# Side-chain requirements of a minibinder against a YybH family protein

The target is a YybH family protein from an unclassified Micrococcus.

Target sequence: MFAEDADFVNVVGVWWRRRRQIRVNHALGFRWMFPHSRLELGRVRVRELGDVAVVHAPWTMTGQTAPDGDEAGERTGVLLLVVRRTETGAWEAVAGQNTDSVPGAQTHLADDEGLAAVHYHPSAWFDPDEDPDGPEAC

Starting minibinder: SEKVRVGYLLPQRDKNGKLIVGESEVDVDEDDEDEEVTFVFPETGETVTVKKSHPNVIPIYLN

All structures and outcomes described here are computational predictions, and none has been tested experimentally.

## The C-terminal loop and the first two strands

With L9V and Y61M, the first variant's predicted engagement with the target fades. Binder Y61, in the C-terminal loop, packs against target F2, F8, I22 and H26, whereas L9 in strand 1 only grazes the surface. The variant cannot be placed reliably, so the responsible mutation is unclear. The starting design remains the reference, the best design so far.

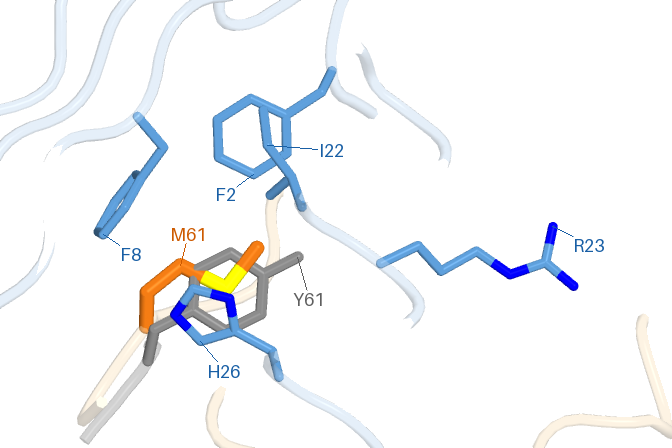
Y61M near target F2, F8, I22 and H26, with the old side chain gray, the new one orange and target residues blue. The close-ups each come from a single predicted structure, whose polar contacts are dashed; the text goes by what most predictions agree on, which may be fewer bonds.

With E23Y and E25Q in strand 2, the modelled complex seems more tightly bound. Y23 keeps the glutamate's contact with target L41 but not V44. Q25 shifts from target E40 and L41 to pack on R38 and L39, hydrogen-bonding to S37 and the backbones of S37 and L39. Removing negative charge near target E40 may help. Both mutations enter the reference.

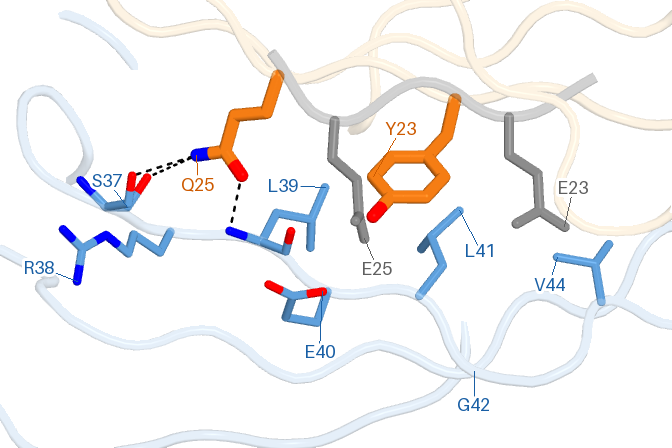
E25Q and E23Y along target residues S37 to G42 and V44.

G7F gives a predicted gain in affinity and is carried forward. Glycine in strand 1 scarcely reaches the target, whereas phenylalanine packs against target F30, L39 and L41. The ring probably fills a vacant hydrophobic space, although binder I60 loses contact with target L39.

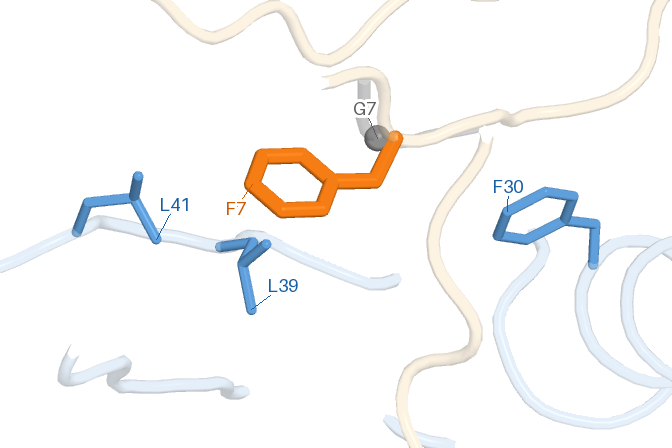
G7F among target F30, L39 and L41.

The Y61Q and L62A mutations greatly reduce predicted affinity and are discarded. They remove a ring lying against target F8 and H26 and a leucine touching target L39 and M61. Lost hydrophobic bulk is a possible cause in this background, but no dependable binding geometry emerges.

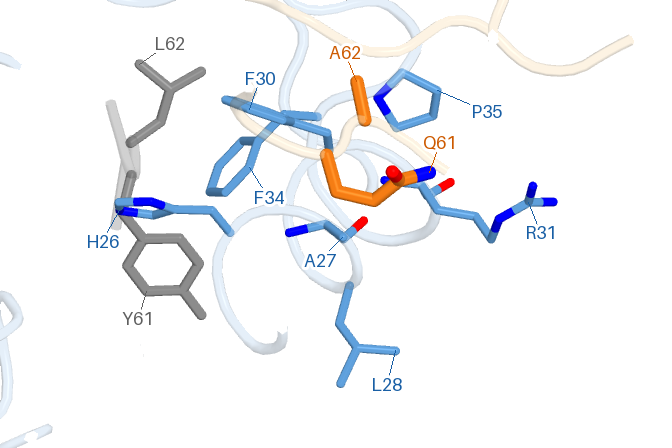
Y61Q and L62A, overlaid on the reference pose, near target H26, F30 and F34.

After R5N and L19A, modelled binding moves sharply downward. In strand 1, R5 packs on target P35 and hydrogen-bonds to the S37 backbone, while asparagine makes only glancing contact. In strand 2, A19 retains target V46 and touches E48, but loses W91. Either shortened side chain could be responsible, and neither is kept.

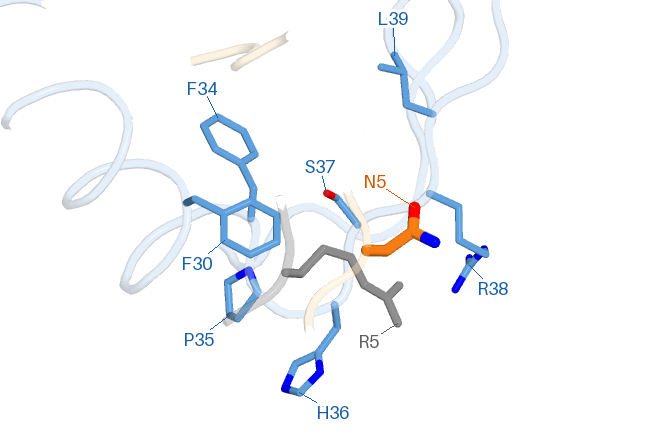
R5N beside target P35, S37 and R38.

With Y23F and L62R, predicted engagement falls steeply, and the reference stands. Binder Y23, against target E40 and L41, loses only a hydroxyl, whereas position 62 introduces a charge where leucine meets target L39 and M61. Burying that charge could be costly, although the variant's placement is too uncertain to tell.

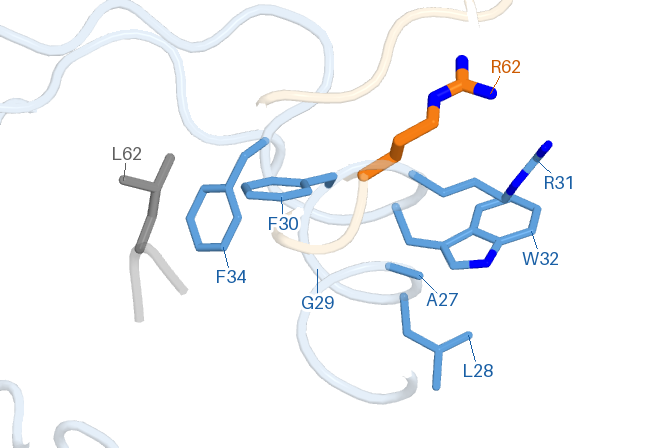
L62R, overlaid on the reference pose, near target F30, R31 and F34.

With F7Y and I60L, the modelled complex seems about as tightly bound, and neither mutation is adopted. Y7 keeps target F30 and L39 but exchanges L41 for a hydrogen bond to S37, whose backbone bond to binder Q25 disappears. In the C-terminal loop, L60 retains target L79 but loses L81. The gains and losses may cancel.

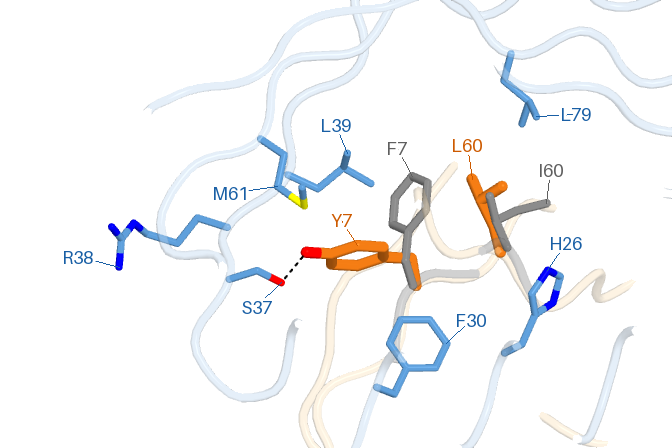
F7Y and I60L with target F30, S37, L39 and L79.

## The strands along the target's S37–L41 segment

V4Y leaves predicted affinity essentially at parity, and the reference is unchanged. Valine, early in strand 1, only brushes target F30 and R31, and tyrosine finds no persistent partner, so the added bulk appears to go unused.

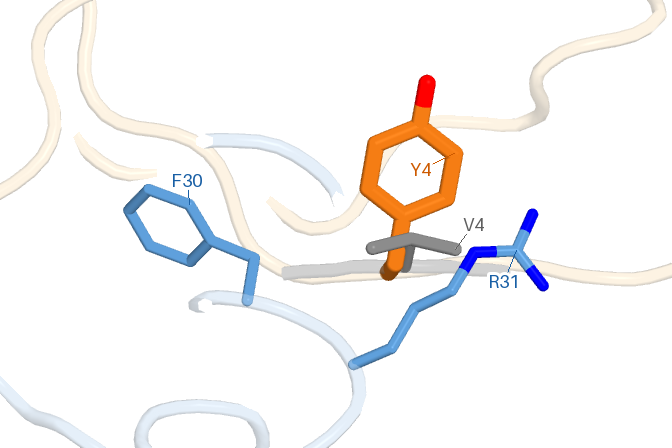
V4Y near target F30 and R31.

Y23D with E43R is roughly neutral for predicted affinity and is not retained. Aspartate keeps target L41 but loses E40, while binder loop position 43 has no stable contact before or after. Binder Q25 also loses its bond to the target S37 backbone, and binder P55 leaves target A90.

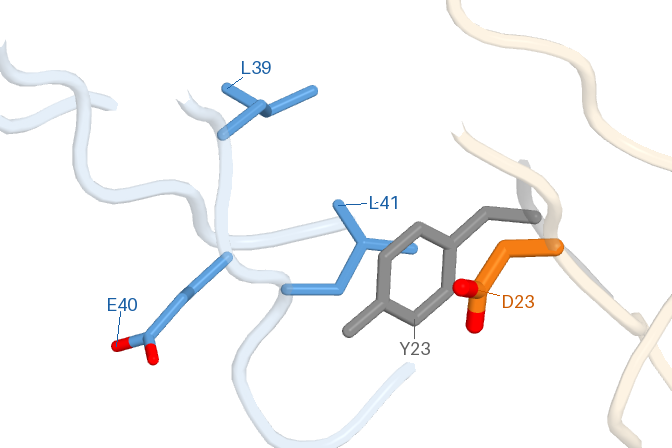
Y23D beside target L39, E40 and L41.

Modelled binding moves downward after Y23T, so tyrosine stays. Threonine also keeps only target L41, with the same losses at binder Q25 and P55. The contacts do not explain why it fares worse than the aspartate variant.

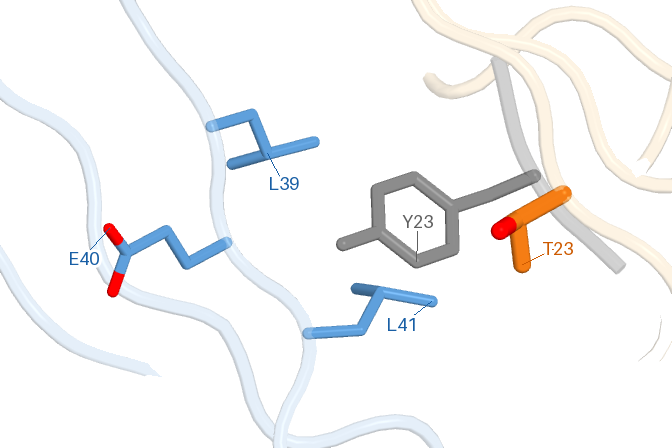
Y23T beside target L39, E40 and L41.

The F7V and Q25Y variant's predicted engagement fades markedly, and it is set aside. V7 reaches only target L39, giving up F30 and L41. Y25 picks up target F30 and still bonds to S37, but loses both of glutamine's hydrogen bonds to the target backbone. A ring at binder position 25 apparently cannot replace what the two mutations remove.

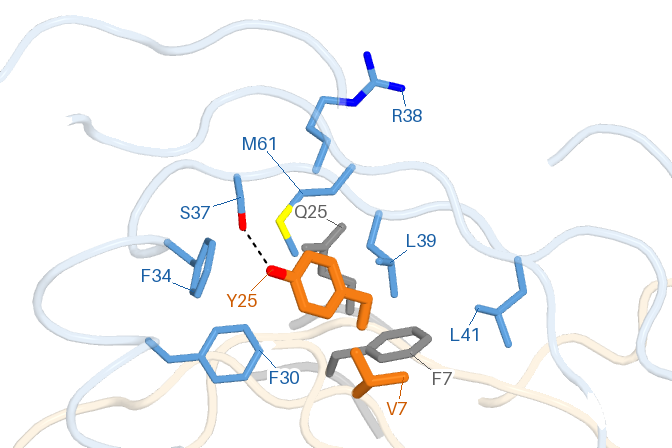
Q25Y and F7V with target F30, S37, L39 and L41.

With P11L and Q25N, the modelled complex seems more tightly bound, and this variant becomes the reference. In strand 1, L11 keeps proline's contact with target W91 and adds V83. The shorter N25 retains packing and a backbone bond at target L39 but releases S37 and R38. Leucine's wider hydrophobic reach is a plausible source of the gain, although neither mutation is examined alone.

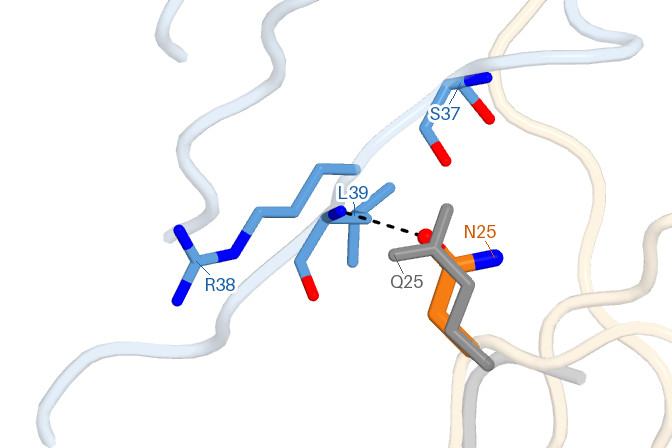
Q25N beside target S37, R38 and L39.

## The C-terminal segment and the surface around target W91

I60L with L62I gives approximate parity in predicted affinity and is not carried forward. L60 keeps target L79 and trades L81 for F2, while I62 meets target L39 and W59 just as leucine does. These isomers appear to offer comparable hydrophobic surfaces.

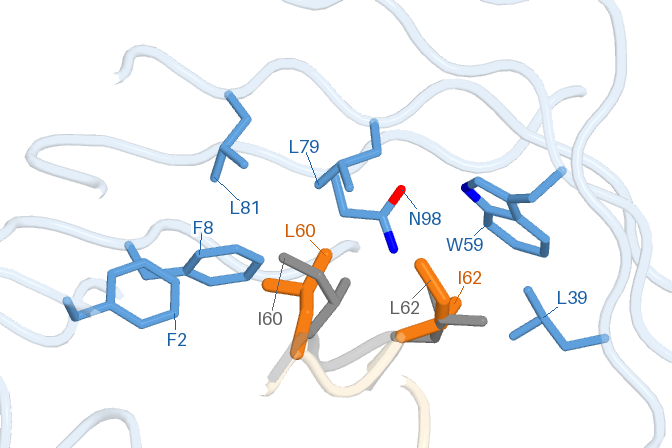
L62I and I60L with target F2, L39, W59, L79 and L81.

Y23F with L62F reduces predicted affinity, leaving the reference in place. F23 keeps target L41 but loses E40. F62 adds target F34 and M61 to leucine's partners, and its backbone bonds to target R75. The broader contact does not account for the decline, which could arise at either position.

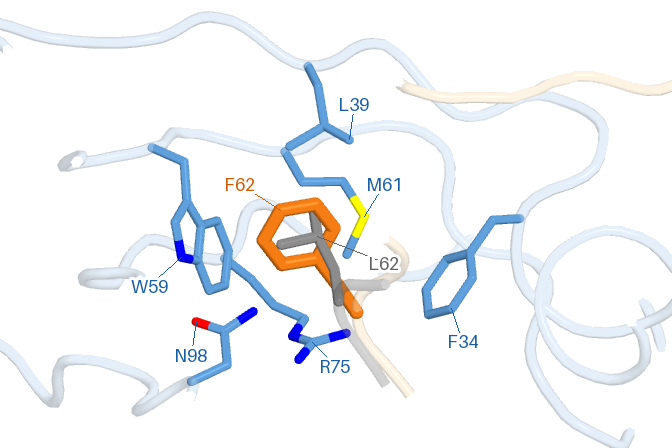
L62F among target F34, L39, W59, M61 and R75.

When Y61Q and L62A are made on the current reference, modelled binding moves upward, and both are adopted. Q61 leaves tyrosine's site at target F2, I22 and H26, packs on target F30 and F34, and hydrogen-bonds to target S37. A62 loses target L39 but touches W59 and M61. The backbones of these two binder residues bond to target N98 and R75, respectively.

The same pair fares far worse earlier, and the two backgrounds differ only by P11L and Q25N. One interpretation is that shortening binder residue 25 frees target S37 for Q61, though a contribution from L11 cannot be excluded.

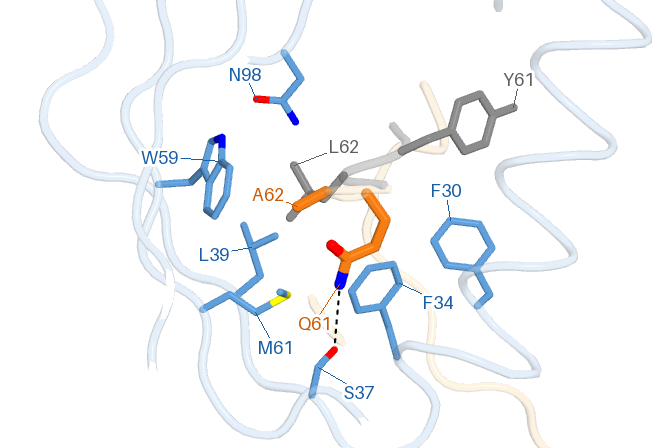
Y61Q and L62A with target F30, F34, S37, W59, M61 and N98.

With R13K and V21M, predicted engagement weakens, and both are dropped. In strand 1, K13 preserves the salt bridge to target E48 and avoids arginine's close approach to target R85. In strand 2, M21 meets target V44 and V55 as valine does. Elsewhere, binder V4 and V6 lose target F30, and binder P55 loses its backbone bond to target M1, suggesting a shifted fit.

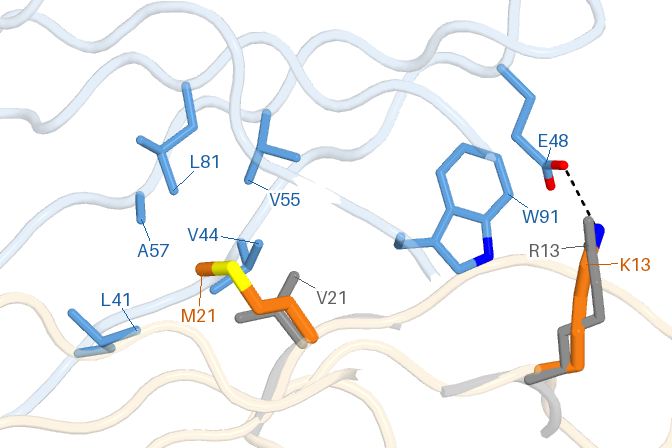
V21M and R13K with target V44, E48, V55 and W91.

With R13K and I58M, the modelled complex seems about as tightly bound, and the reference is retained. K13 again pairs with target E48 and now touches W91. In strand 5, M58 adds target M1 and A93 to isoleucine's contact with F2, while binder I60 loses target F8. Since lysine is tolerated here, V21M is the likelier cause of the preceding decline, unless M58 compensates.

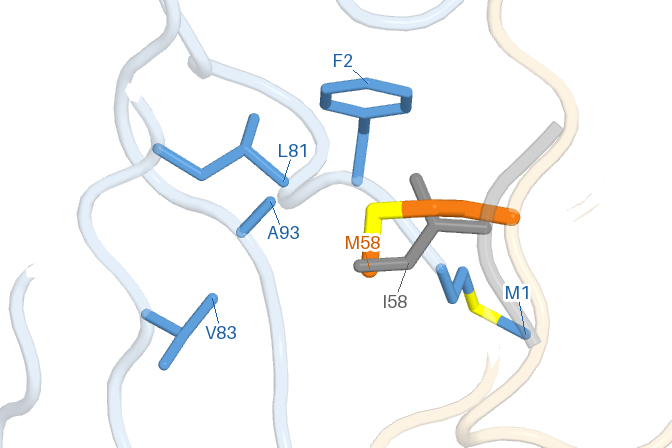
I58M among target M1, F2 and A93.

## The interface as a whole

The best design overall carries G7F, P11L, E23Y, E25N, Y61Q and L62A. Its predicted binding is far better than that of the starting design, and its interface is modelled with confidence.

Final sequence: SEKVRVFYLLLQRDKNGKLIVGYSNVDVDEDDEDEEVTFVFPETGETVTVKKSHPNVIPIQAN

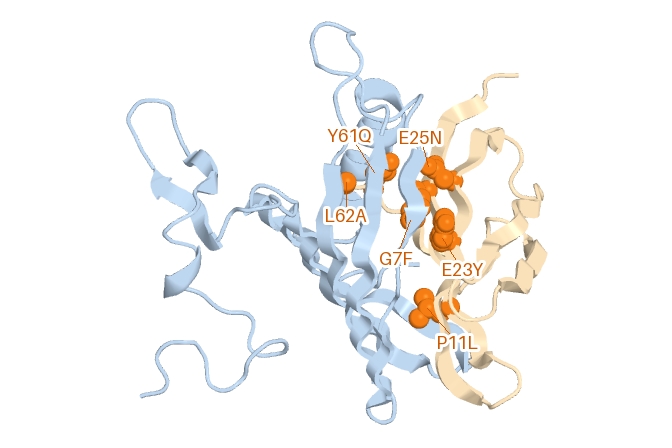
The final complex, with the target pale blue, the binder pale orange and side chains that differ from the start as orange spheres.

The predictions favor an aromatic ring at binder position 7, against target L39 and L41, the only gain traced to a single mutation. They also favor hydrophobic coverage of the target's strands: binder L11 and L19 around W91, V21 on V44 and V55, and isoleucine or leucine at position 60 on L79. Binder Y23 lies against target E40 and L41, although its ring is not indispensable.

The preferred polar arrangement places binder R5 at the target S37 backbone, a positive residue at position 13 beside target E48, and a short amide at position 25 on the target L39 backbone. Q61 with a small A62 is favored only once L11 and N25 are present. Binder P55, V57 and N63 add backbone bonds to target M1 and V11.

The predictions argue against threonine at position 23 and, less certainly because these changes come in pairs, against shortening residues 5, 7 or 19, methionine at 21, tyrosine at 25, and arginine or phenylalanine at 62.